Researcher: The target is a bacterial TfoX C-terminal domain-containing protein, with this sequence: METVVGNKKQEIKISELGGIANKMFPGVDLKFFKGAFRLGIRSVLNRSGMKDWGEVAAQPAEIRRKFFHSALEASVPHLHKIGLTEDEAEKLISVLKIRNEKYLKQ

The starting minibinder is: GEEEEEEELLEIFGSKEMVKVFRNFMREMIRIALKALIILRTESEEEEEEKLDKLFDEFIDAVDKFFKELLEILKNQ

Here is the predicted structure of the unmutated complex.
Amino acid sequence: METVVGNKKQEIKISELGGIANKMFPGVDLKFFKGAFRLGIRSVLNRSGMKDWGEVAAQPAEIRRKFFHSALEASVPHLHKIGLTEDEAEKLISVLKIRNEKYLKQ
Amino acid sequence: GEEEEEEELLEIFGSKEMVKVFRNFMREMIRIALKALIILRTESEEEEEEKLDKLFDEFIDAVDKFFKELLEILKNQ
């Protein structure tokens, strides 16, 4: 109900967006979201042998986008911990994966 | 806590400047992810697709900015 109004509030301040999200998703813990992605970007370094993400950024654009996509994919198993229902987590993950794959094929 | 996270991020990114760029990017990613969840919960299937496409454009812009800023830091080293 409030979220229909939220569509008109795409320019809502982060603090206000946080309040809306907290009402819709009680128990959502943003630290888990940040932690999940941190684990993903670490995973890319471990698998690729790259020293750090400065080296990733220096790659040609197509290649660094693939590394970023890999980091996002590696984050997926940890996103279930941020307090979302299984259905909500699957929908969010599906949206990010499908659209990112479409973007990579440009 | 935060000191341990900072040390890990320094290993991942190589400098405090790059860690700051990452932290700014993560705030934007969280904002975008929350907007996506709101859209998924509130829109009809038809409007959902259009709004998620626009939101994905914001996401791609944020990712491109993230890499551009990392590269700028690297160039200045």
């Amino acid at each position: 109900m409030e979220t229909v109004v939220g569509n008109k509030k795409q320019e809502i301040k982060i603090s206000e967006l946080g309040g809306i999200a907290n009402k819709m998703f009680p128990g959502v813990d943003l630290k888990f979201f940040k932690g999940a992605f941190r684990l993903g970007i670490r995973s890319v370094l471990n698998r690729s042998g790259m020293k750090d993400w400065g080296e990733v950024a220096a790659q040609p654009a197509e290649i660094r986008r693939k590394f970023f996509h890999s980091a996002l994919e590696a984050s997926v198993p940890h996103l279930h911990k941020i307090g979302l229902t299984e259905d909500e987590a699957e929908k969010l993950i599906s949206v990010l994966k499908i659209r990112n794959e479409k973007y990579l094929k440009q | 806590g935060e000191e341990e996270e900072e040390e890990e991020l320094l290993e991942i990114f190589g400098s405090k400047e790059m860690v700051k760029v990452f932290r700014n990017f993560m705030r934007e990613m969280i904002r975008i992810a929350l907007k996506a969840l709101i859209i998924l919960r509130t829109e009809s299937e038809e409007e959902e697709e259009e709004k998620l496409d626009k939101l994905f454009d914001e996401f791609i812009d944020a990712v491109d900015k993230f890499f551009k800023e990392l590269l700028e830091i690297l160039k200045n080293q």

Modeller: All structures and binding effects here are inferred by computation rather than measured.

Researcher: What's the binding verdict on changing the binder's E to A at position 43, L to S at position 52 and D to N at position 53?

Modeller: Unfavorable: much weaker predicted binding. In helix 3, L52 rests on target V95 and D53 forms a salt bridge with target R99, while loop residue E43 has no steady partner. The mutant cannot be placed reliably, perhaps because it gives up hydrophobic surface and charge together.

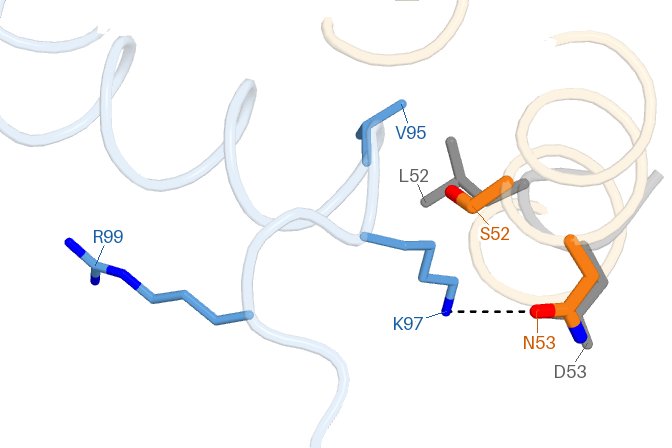
L to S at position 52 and D to N at position 53, with old side chains gray, new ones orange, and target V95, K97 and R99 blue. These views use one predicted model apiece and draw its polar contacts as dashes; the text counts only contacts that most of the models share.

Researcher: What's the likely effect of E to Y at position 8 with F to L at position 67?

Modeller: Likely a large loss in binding. In the parent sequence, E8 pairs with target R38, and F67 sits among target W53, A57, R64 and F68. Tyrosine lacks the charge and leucine the ring, so either could explain why no dependable complex emerges.

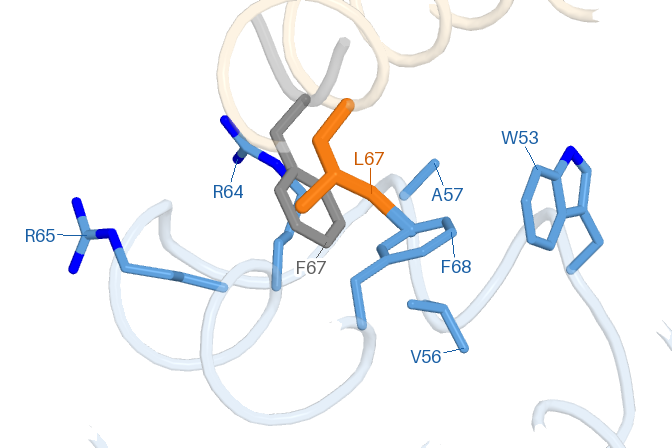
F to L at position 67, beside target W53, A57, R64 and F68.

Researcher: How do L to I at position 40 and F to M at position 56 rate for affinity?

Modeller: Null, most likely, so neither is kept. I40 still meets target K91, while M56 moves from target R99, N100 and Y103 to V95. Binder D53 loses its salt bridge, but new packing, including binder F59 on target L96, may compensate.

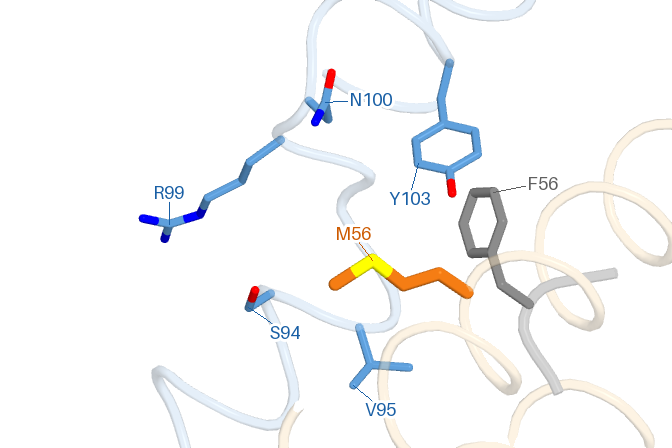
F to M at position 56, near target V95, R99, N100 and Y103.

Researcher: Do E to A at position 8 and F to Y at position 13 tighten or loosen the modelled complex?

Modeller: They loosen it greatly, leaving its predicted arrangement uncertain. Alanine cannot pair with target R38, and tyrosine adds a hydroxyl where F13, also in helix 1, lies against target I41 and W53. Burying that polar group may be costly, but the two effects cannot be separated.

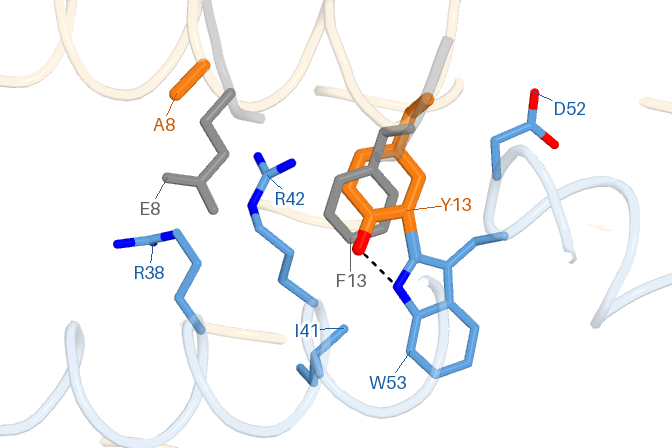
F to Y at position 13 and E to A at position 8, with target R38, I41 and W53.

Researcher: Is binding raised, lowered or preserved by G to K at position 14, I to M at position 30 and I to H at position 38?

Modeller: Lowered sharply, in the prediction. Loop residue K14 gains packing on target D52, and M30 adds target I14 and L17 to L30 and F33. H38, however, leaves target M24 and only grazes F25. Histidine may be too polar for that patch; extra contacts alone do not make a better design.

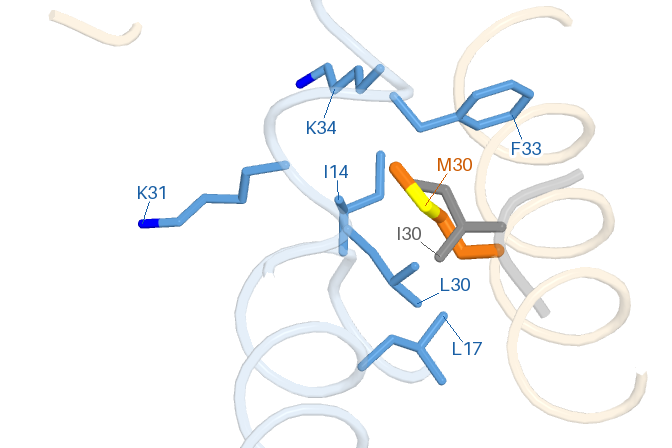
I to M at position 30, among target I14, L17, L30 and F33.

Researcher: What's the verdict on L to F at position 52 with V to L at position 63?

Modeller: Unfavorable: weaker binding is expected. F52 keeps target V95 and adds L92, while L63 stays on target F68. The extra bulk in helix 3 might fit poorly, but the contacts don't explain the loss.

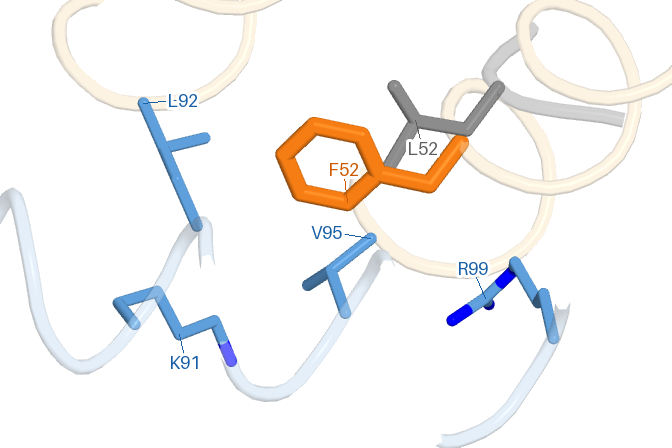
L to F at position 52, beside target L92 and V95.

Researcher: What's likely to follow from L to Y at position 34, L to R at position 37 and F to E at position 56?

Modeller: Likely a large loss in binding, with no trustworthy placement. In the parent sequence, L34 covers target A21, L37 meets target F25 and L84, and F56 lies along target R99, N100 and Y103. A charge in L37's greasy site is a plausible problem, though all three replacements add polarity.

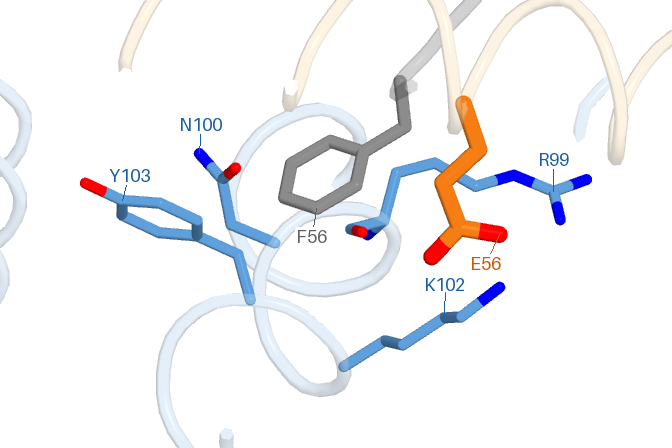
F to E at position 56, near target R99, N100, K102 and Y103.

Researcher: Rate E to K at position 11 with E to A at position 49 for affinity.

Modeller: Strongly negative, most likely. Binder E11 and E49 form salt bridges with target R42 and R99, respectively. K11 merely brushes target K51 and D52, A49 has no lasting contact, and binder M29 leaves target F37. This suggests the target's arginines favor acidic partners.

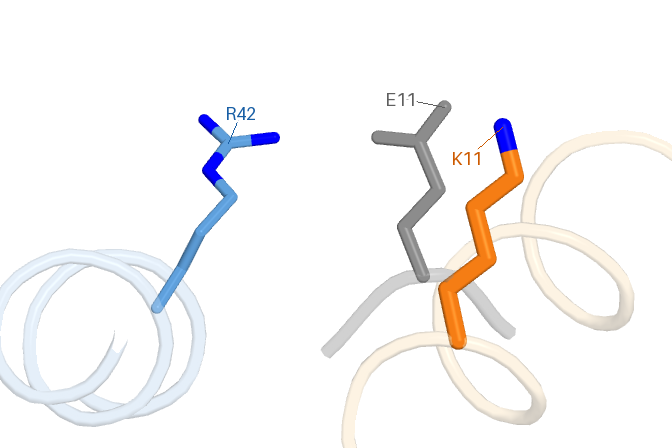
E to K at position 11, with target R42.

Researcher: Does the complex tighten or loosen with V to M at position 63 and F to L at position 67?

Modeller: The modelled complex loosens greatly. M63 reaches beyond target F68 to H69 and Y103, but L67 hardly engages the site phenylalanine fills. Binder M29 and I30 also lose target F37 and F33, so the disturbance appears to spread to helix 2.

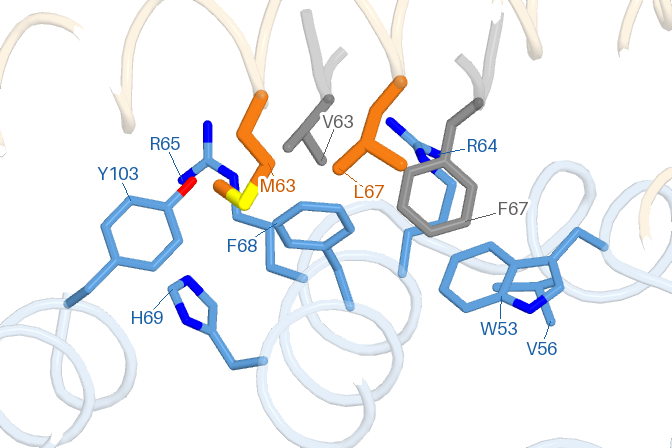
F to L at position 67 and V to M at position 63, with target W53, F68, H69 and Y103.

Researcher: Do E to D at position 11 and F to L at position 67 raise, lower or preserve binding?

Modeller: They are predicted to lower it. D11 keeps the charge but loses the bridge to target R42, presumably for lack of reach. L67 retains only target R64, and binder L70 comes off target A57. Every mutant with L67 fares worse, though none isolates it.

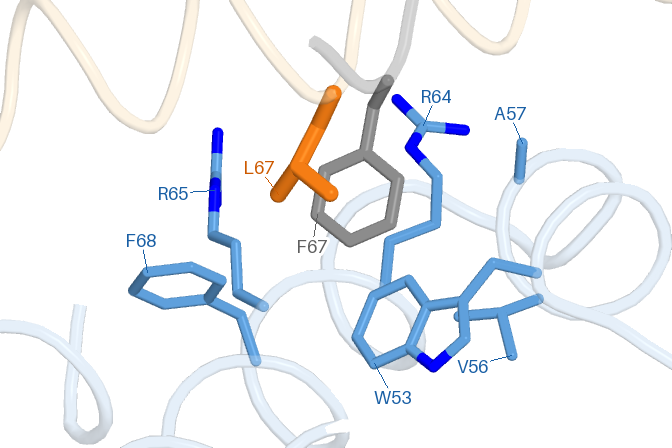
F to L at position 67, near target W53, A57, R64 and F68.

Researcher: What's the verdict on K to M at position 35 with V to A at position 63?

Modeller: Unfavorable: far weaker computed binding. Neither residue at position 35 holds a steady contact, and A63 still meets target F68. Binder I30 loses target F33, while binder E49 gains a backbone hydrogen bond to target R99. These modest changes leave the size of the drop unexplained.

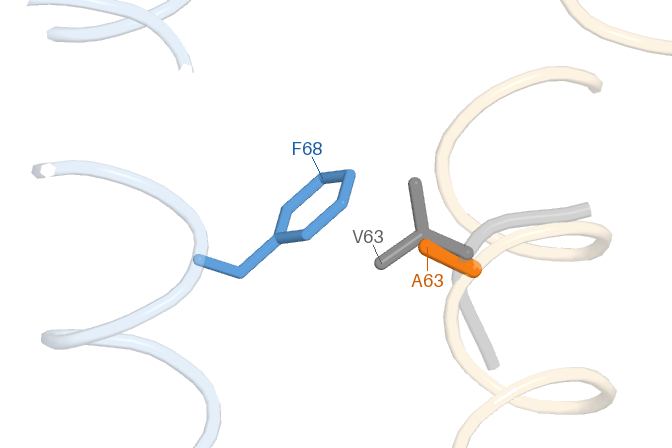
V to A at position 63, beside target F68.

Researcher: What's the likely effect of L to Q at position 9 and I to V at position 60?

Modeller: Likely a loss in binding. Binder L9 leans on target R38, and I60 on target Y103; both contacts become marginal, and binder M29 loses target F37. Polar glutamine and shorter valine probably cover those surfaces less well.

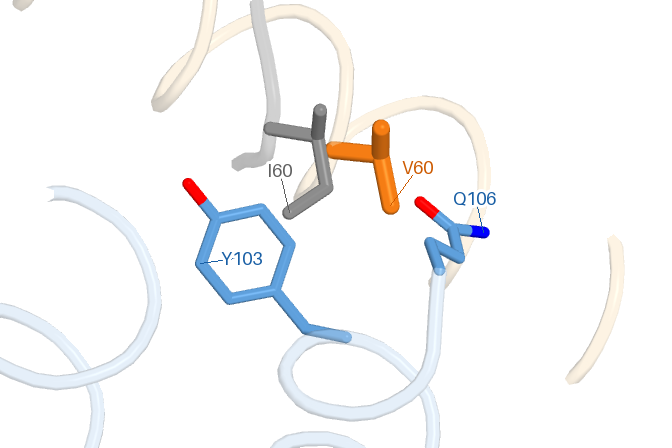
I to V at position 60, near target Y103 and Q106.

Researcher: For affinity, is E to D at position 8 with L to M at position 34 positive, negative or null?

Modeller: Null, most likely. D8 keeps the salt bridge to target R38 and adds one to R42, while flexible M34 extends from target A21 to L17 and L30. The added contacts bring no clear benefit, so the parent sequence remains the starting design.

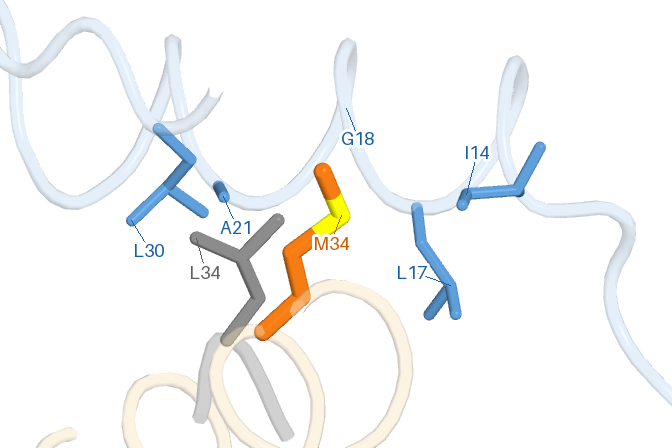
L to M at position 34, among target L17, A21 and L30.

Researcher: Do E to R at position 5, A to D at position 36 and L to V at position 37 tighten or loosen the complex?

Modeller: They loosen it severely in the model, which finds no convincing fit. Binder E5 lies against target R38, which could repel arginine. Aspartate puts a charge where A36 skims hydrophobic target L92, and valine may fall short of L37's partners, target F25 and L84.

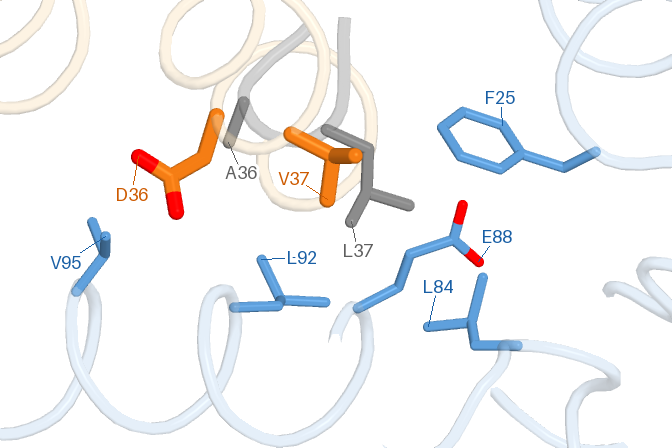
L to V at position 37 and A to D at position 36, overlaid on the parent sequence's pose, with target F25, L84 and L92.

Researcher: Indicate whether E to D at position 8 with F to T at position 56 raises, lowers or preserves binding.

Modeller: It raises predicted binding, and this mutant becomes the parent sequence. D8 again bridges target R38 and R42, while T56 trades phenylalanine's packing for light contact with target V95 and R99. Binder A33 and F59 gain target L92 and L96, and binder R27 pairs with target E11. The smaller threonine may let the helices settle differently, but neither replacement earns the credit alone.

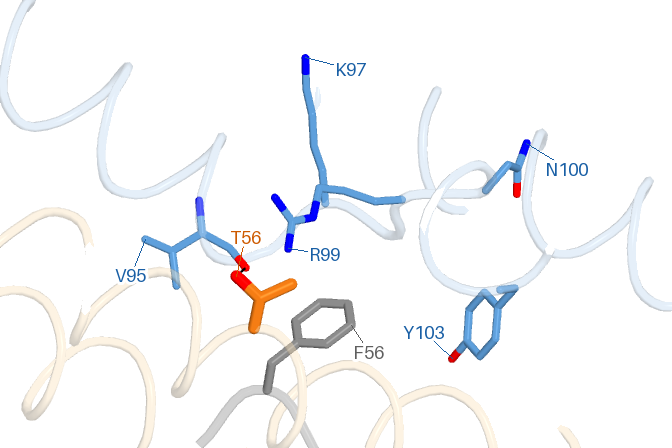
F to T at position 56, near target V95, R99, N100 and Y103.

Researcher: On that parent sequence, what's the verdict on E to Y at position 5, M to E at position 29 and R to Y at position 41?

Modeller: Favorable: stronger predicted binding, so all three are kept. Y5 gives up a salt bridge to target R38 but spreads across K31, K34, G35 and R38, hydrogen bonding to K31's backbone. Y41 likewise loses a bridge to target E88, but lies against F25, E88 and K91 and hydrogen bonds to D87 and E88's backbone.

E29 abandons target F33 and F37 and scarcely reaches L96. The binder also shifts, its R27 losing target E11 and its K35 gaining target L17. The tyrosines' rings and hydroxyls plausibly outweigh the losses, though each replacement's share is unknown.

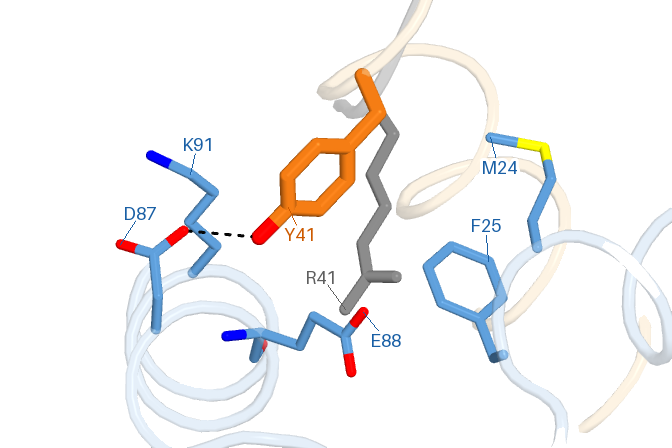
R to Y at position 41, with the old binder overlaid on the new pose, beside target F25, D87, E88 and K91.

Researcher: Which design is best overall?

Modeller: The one carrying Y5, D8, E29, Y41 and T56, predicted to bind far better than the start through a confidently modelled interface: GEEEYEEDLLEIFGSKEMVKVFRNFMREEIRIALKALIILYTESEEEEEEKLDKLTDEFIDAVDKFFKELLEILKNQ

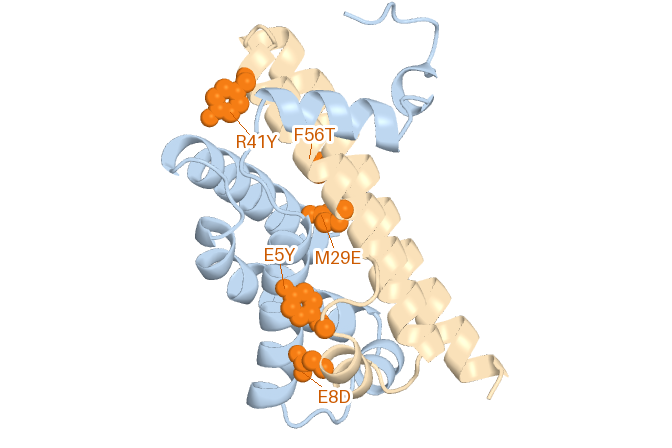
The whole final complex, with the target pale blue, the binder pale orange and side chains that differ from the start as orange spheres.

Researcher: What does this target want from a binder?

Modeller: The predictions favor a broad hydrophobic face. Binder I12 and F13 cover target I41 and W53; binder F22, F25 and M26 surround target F37; binder I30 meets target F33; and binder L37 and I38 cover target F25 and M24. In helix 3, they favor keeping I60, medium-sized V63 and aromatic F67, facing target Y103, F68 and W53.

Around that face, they favor aspartate at binder position 8 and glutamate at 11 for target R38 and R42, and tyrosines at 5 and 41 that both pack and hydrogen bond. Position 56 needs no ring, and 29 can accept an acid.

They disfavor removing the acids at 8 and 11, shrinking F67, resizing V63, or adding polarity at 9, 13, 37 and 38. Because every mutant combines replacements, each of these preferences remains an inference.